Tuning a helical minibinder against ribosome-binding factor A

The starting design is a 94-residue minibinder that rests its second and third helices against bacterial ribosome-binding factor A.

Target sequence: MRTTRVNELLRAEISELLLREVKDPRVSRGMVTITEVQVSPDLRHAVVYVSHLGTDAERREALEGLKNSAHFLHRELVHRLSLRNVPELVFKFDPSIERGARLAELINQVGAERGEHETA

Starting design: DEEEREAEREVEELVREFRENAPYYSPEVREILRKRLGVLRVLYPGLTLEERKEVLEHLRLEIPYFVKHYRGSPREFFKKLLRFVEREERRANQ

Helix 2 covers the target's Met31, Ile107 and Val110. Helix 3 runs from salt bridges with the target's Arg99 and Arg102, across its strands, to the helix carrying Ser15, Glu16 and Leu19. All structures and outcomes here are computed, not measured. Each round is compared with the baseline, the best design so far, and substitutions carry forward only where stated.

What does R41G do in helix 2? Prediction: stability is about unchanged. Arg41 sits near the target's Arg114, another positive charge, while glycine has no lasting contact. Neither removing that pairing nor new packing between the binder's Glu51 and the target's Arg99 brings a net benefit.

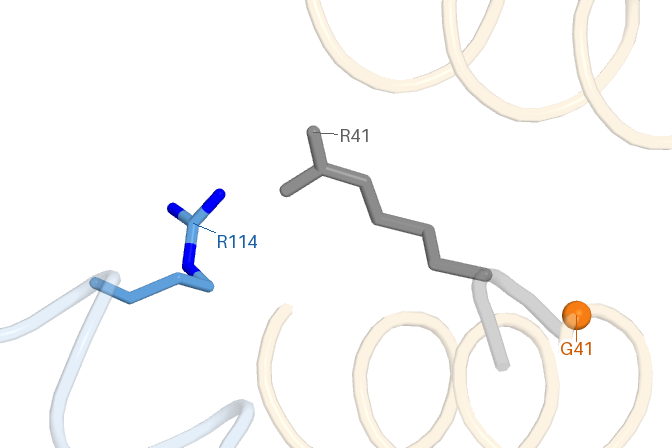
R41G beside target Arg114, with the old side chain gray, the new one orange and the target blue. Dashes in these pictures mark polar contacts in a single prediction; the description keeps to bonds found in a majority of the models.

How does H58N/Y65L fare in helix 3? Prediction: it destabilizes the complex. His58 hydrogen-bonds to the target's Ser51 and Met31 backbone and nestles against Val32, Thr33 and Leu53, while Tyr65 touches target Ser15. The variant cannot be placed reliably. Asparagine may be too small to replace histidine, but either substitution could be responsible.

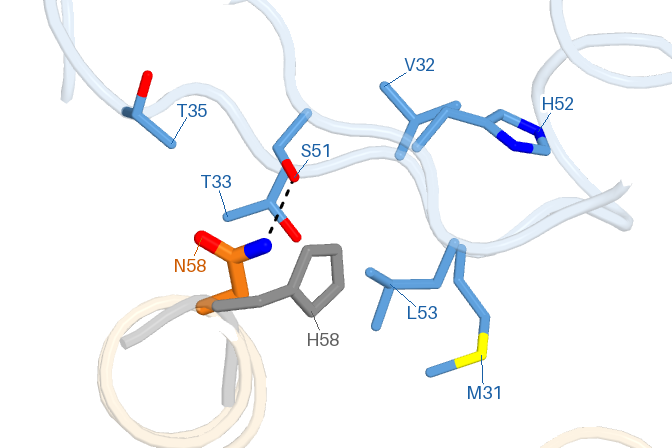
H58N among target Met31, Val32, Thr33, Ser51 and Leu53.

What about F18N in helix 1? Prediction: the complex is destabilized. Phe18 has no persistent target contact, yet the variant's binding position becomes uncertain. The contacts do not explain this; perhaps the ring supports the binder's own fold.

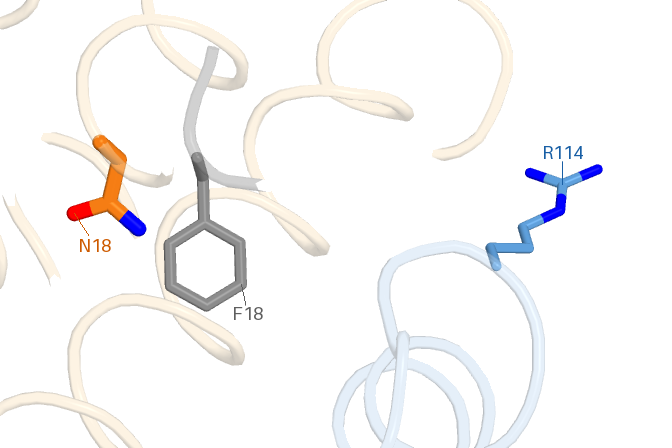
F18N, shown with target Arg114.

What happens when R41D reverses a charge? Prediction: the complex loses stability. Aspartate might be expected to attract the target's Arg114, but no dependable arrangement emerges. With glycine making little difference, repulsion at Arg41 seems not to be a limiting problem.

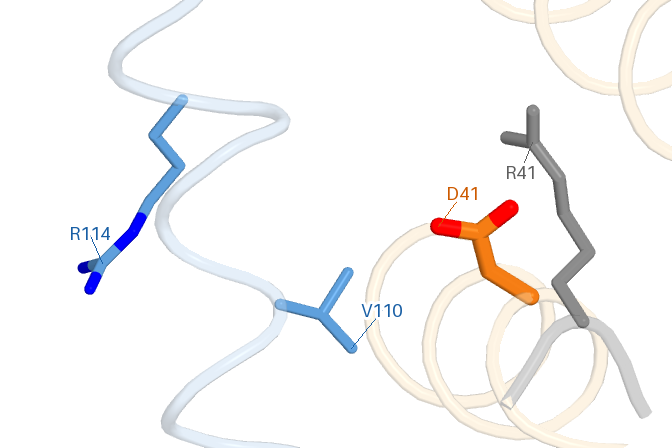
R41D near target Val110 and Arg114.

How does F18Y/Y65R compare? Prediction: it is destabilizing. One substitution adds a hydroxyl to a ring with no regular target contact, and the other puts a charge beside the target's Ser15. The docking is uncertain, and the two effects cannot be separated.

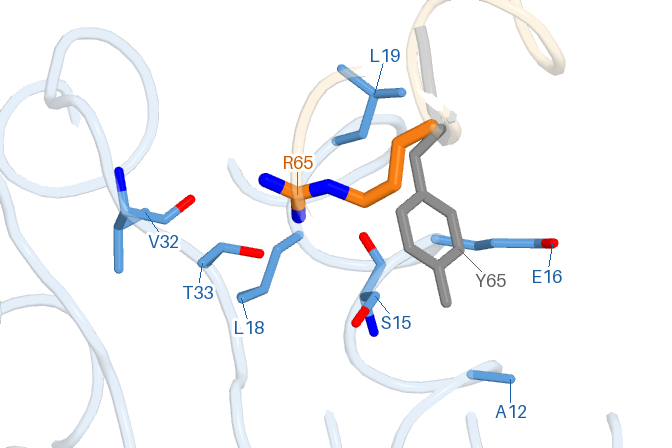
Y65R laid onto the earlier design's pose, near target Ser15, Glu16 and Leu19.

What comes of L47S/K68A? Prediction: the pair destabilizes the complex. Leu47, in the loop before helix 3, leans on the target's Leu103, and Lys68 forms a salt bridge with target Glu16. The variant has no clear placement, but losing either the hydrophobic contact or the charge pair could matter.

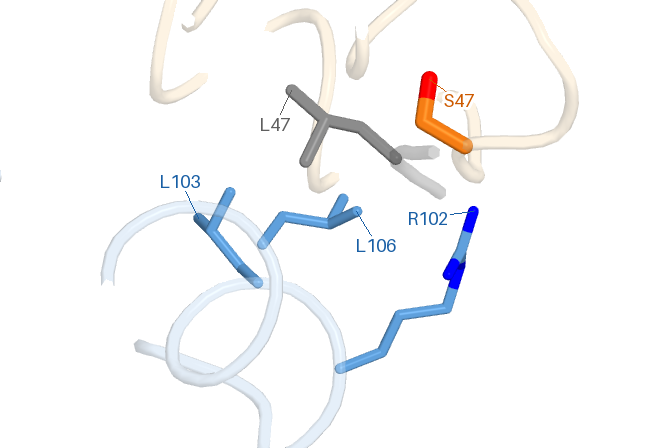
L47S beside target Arg102, Leu103 and Leu106.

What does Y65V do? Prediction: it strongly stabilizes the complex and becomes the baseline. Tyrosine touches the target's Ser15, whereas valine reaches both Ser15 and Leu19. A compact, branched hydrophobic group apparently fits against this target helix better than a long aromatic one.

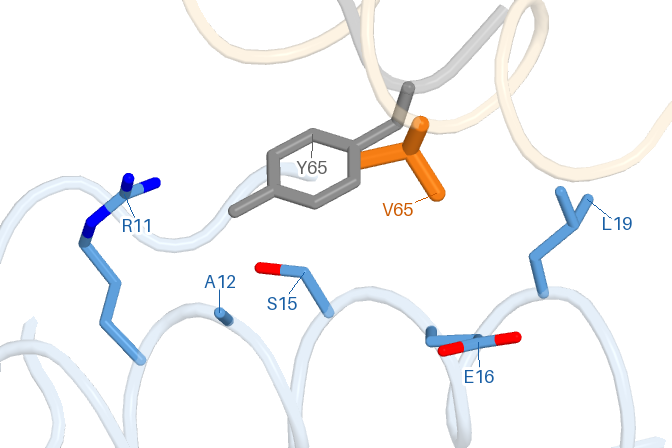
Y65V against target Ser15, Glu16 and Leu19.

And E51D, early in helix 3? Prediction: the complex is greatly destabilized. Glu51 makes a salt bridge with the target's Arg102, and the variant finds no convincing position. Aspartate keeps the charge but is one carbon shorter, so reach may matter here.

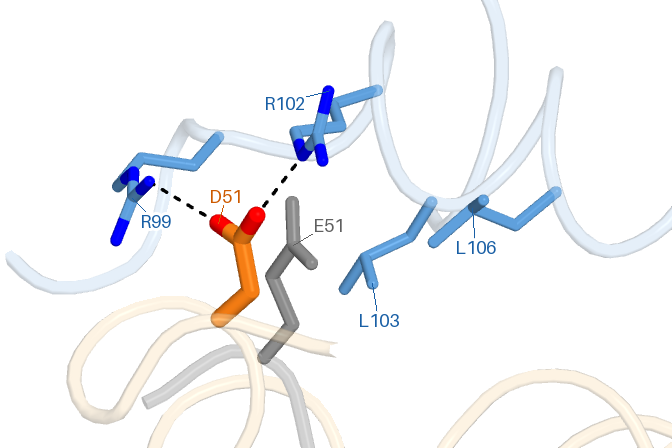
E51D near target Arg99, Arg102 and Leu103.

What is the effect of E57K in helix 3? Prediction: it strongly destabilizes the complex. Glu57 has no consistent partner, while lysine meets the target's Ile97 and the binder shifts. Binder Ile32 gains contact with target Arg29, and His58 adds a hydrogen bond to target Thr33 and packing against His52. However, Val39 and Val42 lose the target's Met31, Ile107 and Val110, a hydrophobic loss that probably outweighs the gains.

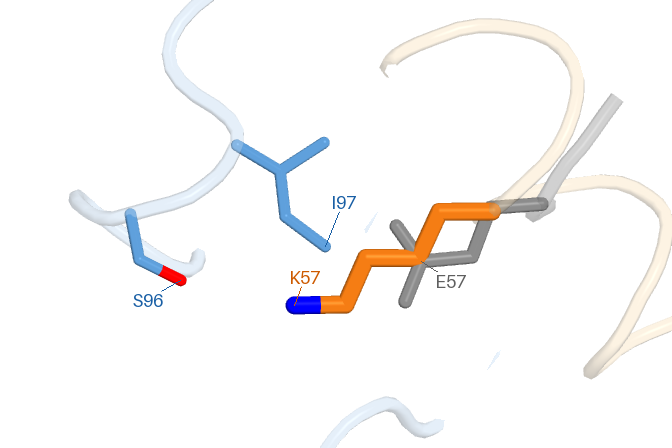
E57K beside target Ser96 and Ile97.

How does E54D fare, a turn earlier? Prediction: stability falls sharply. In this baseline Glu54 only grazes the target's Ser96 and Arg99, and the aspartate variant cannot be positioned with confidence. Such faint contacts do not explain so large a loss.

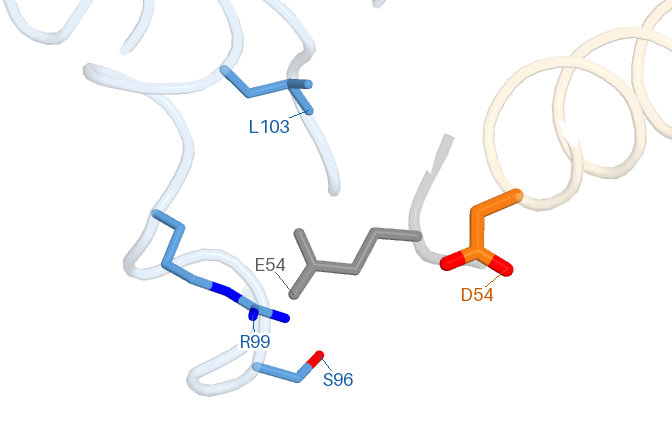
E54D laid onto the earlier design's pose, near target Ser96, Arg99 and Leu103.

What follows from V65A? Prediction: the complex is strongly destabilized. Valine rests against the target's Ser15 and Leu19, and with alanine the docking becomes unreliable. A lone methyl group is probably too small to fill that space.

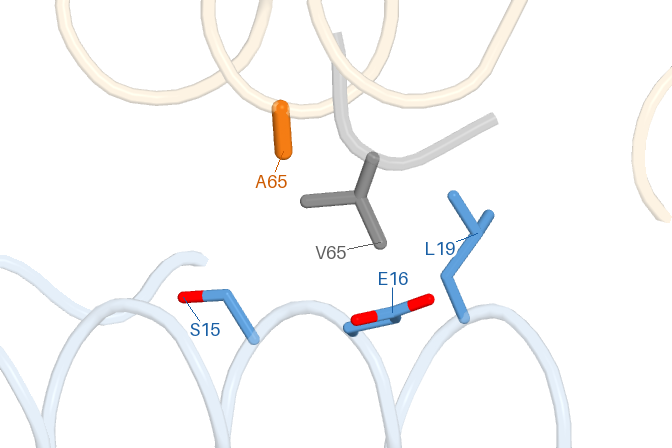
V65A facing target Ser15, Glu16 and Leu19.

What about E54K? Prediction: stability stays about level. Where glutamate only brushes the surface, lysine hydrogen-bonds to the target's Ser96 backbone and lies against Ser96 and Ile97. Extra contacts evidently need not improve a design.

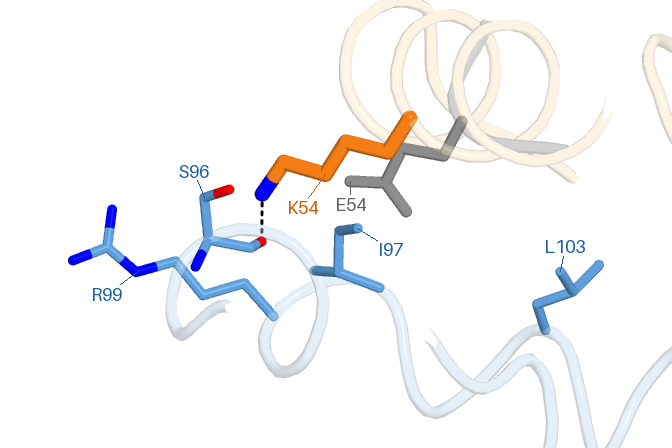
E54K with target Ser96, Ile97 and Arg99.

What does E62L do in helix 3? Prediction: it destabilizes the complex by a wide margin. Glu62 sits against Thr33 on a target strand, and the leucine variant has no well-defined placement. The site may prefer a polar, flexible neighbor for the threonine.

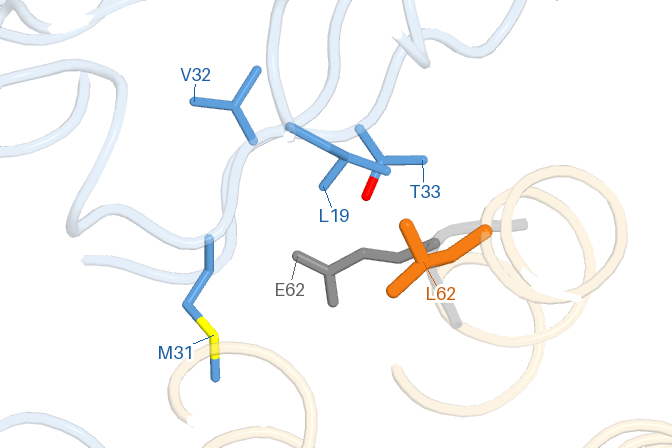
E62L near target Leu19, Met31, Val32 and Thr33.

How does K35I play out in helix 2? Prediction: the complex is much less stable. Lys35 donates a hydrogen bond to the backbone of the target's Arg29, in a loop. Isoleucine's side chain cannot do this, which may be why no trustworthy arrangement appears.

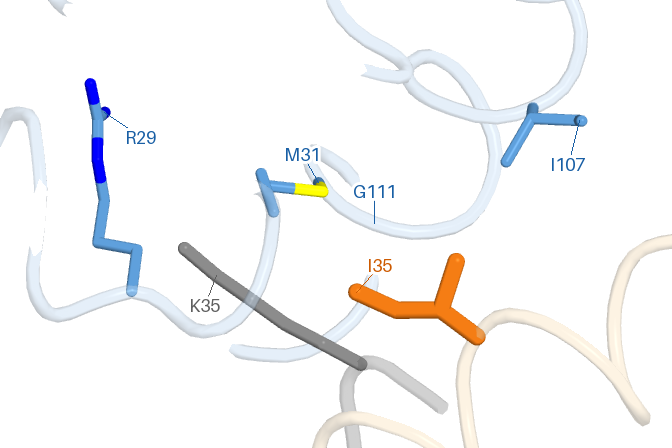
K35I beside target Arg29 and Met31.

And V42L, further along that helix? Prediction: there is little change in stability. Leucine keeps valine's contact with the target's Val110 and adds Leu106, while binder Lys35 picks up target Met31. This hydrophobic patch seems to accept either size.

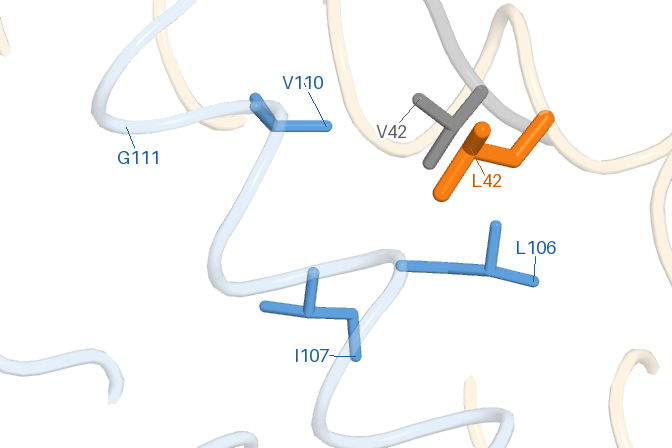
V42L against target Leu106, Ile107 and Val110.

What results from G46E/V65Q? Prediction: it destabilizes the complex. Gly46, in the binder's loop, skims the target's Leu106; glutamate packs against it, with a backbone hydrogen bond to target Arg102. Gln65 keeps target Ser15 but loses Leu19. That loss fits the other results at position 65, though neither substitution is tested alone.

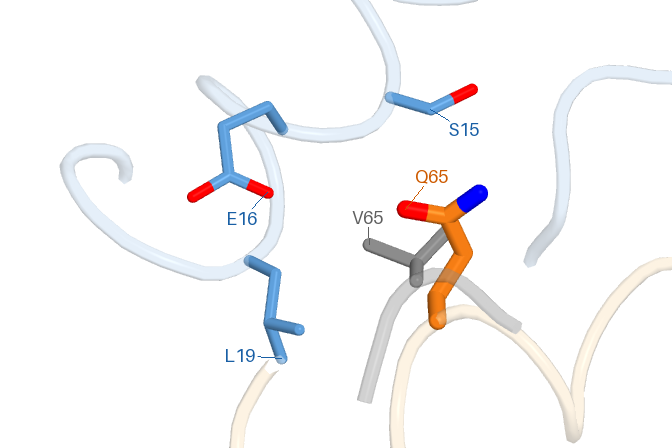
V65Q facing target Ser15, Glu16 and Leu19.

What happens with E54G? Prediction: it stabilizes the complex and joins Y65V in the baseline. Faint contacts with the target's Ser96 and Arg99 give way to faint ones with Ile97 and Glu98. Elsewhere, binder Val39 gains target Leu53, and binder Glu51 packs against Arg99. Glycine may let the helices settle in a way that glutamate, aspartate and lysine do not.

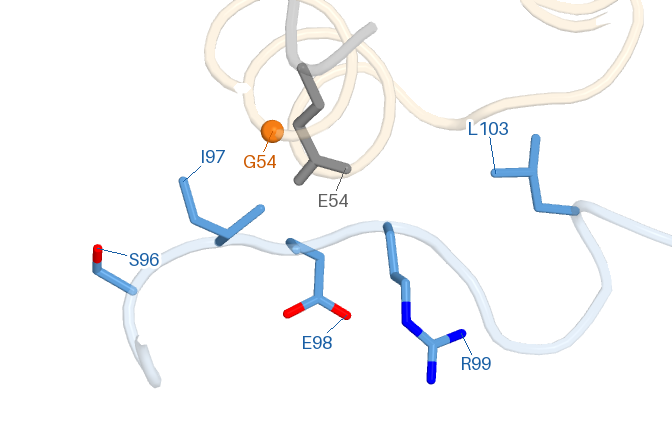
E54G near target Ser96, Ile97, Glu98 and Arg99.

How does Y24K/E57K fare? Prediction: the complex is stabilized, and both substitutions enter the baseline. Position 24, in helix 1, has no sustained target contact before or after. Glu57 now touches the target's Ile97, and lysine does too, so the contacts do not explain the gain. The contrast with E57K alone could reflect Gly54, Lys24 or both.

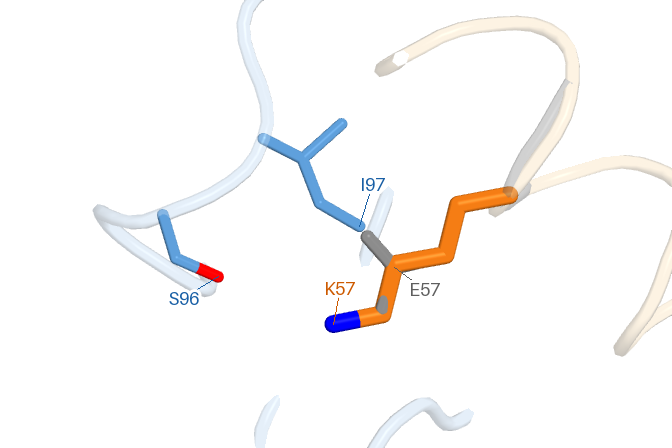
E57K next to target Ser96 and Ile97.

What does E62Y do? Prediction: it strongly destabilizes the complex. Tyrosine keeps the contact with target Thr33, and the binder's Arg34, Val39 and Gly46 gain contacts with target Glu113, Ile107 and Arg102, respectively. But salt bridges from binder Glu12 to target Arg114 and from binder Arg41 to target Glu116 disappear. Those losses may contribute, and, as with leucine, a hydrophobic replacement seems ill suited here.

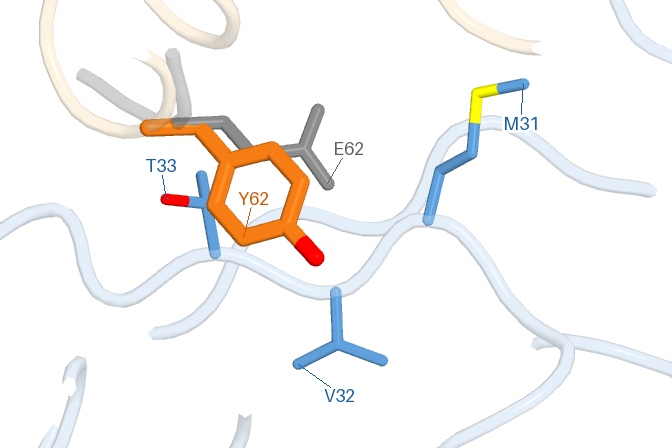
E62Y beside target Met31, Val32 and Thr33.

The best design overall carries Y24K/E54G/E57K/Y65V and is predicted to form a far more stable complex than the start, with a confidently modelled interface.

Final design: DEEEREAEREVEELVREFRENAPKYSPEVREILRKRLGVLRVLYPGLTLEERKGVLKHLRLEIPVFVKHYRGSPREFFKKLLRFVEREERRANQ

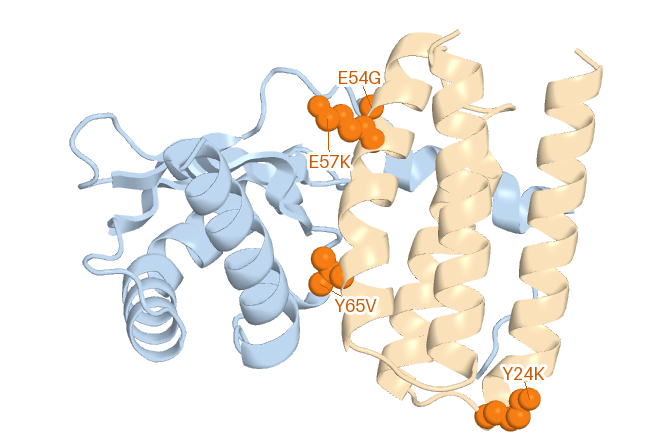
The final complex, with the target pale blue, the binder pale orange and side chains that differ from the start as orange spheres.

Against this target, the predictions favor a compact hydrophobic side chain at binder position 65, large enough to reach the target's Leu19: valine does much better than tyrosine or alanine. They favor glycine at 54 and, alongside it, the lysine pair at 24 and 57. His58 spans the target's strands in the final model, Phe66 and His69 help cover target Leu19, and Val39 and Val42 supply helix 2's hydrophobic contacts, with leucine also tolerated at 42.

The predictions also favor keeping long polar side chains on the binder at Lys35, Glu51 and Glu62. They argue against aspartate at 41, 51 or 54, hydrophobic replacements at 35 or 62, and Lys57 without its accompanying substitutions.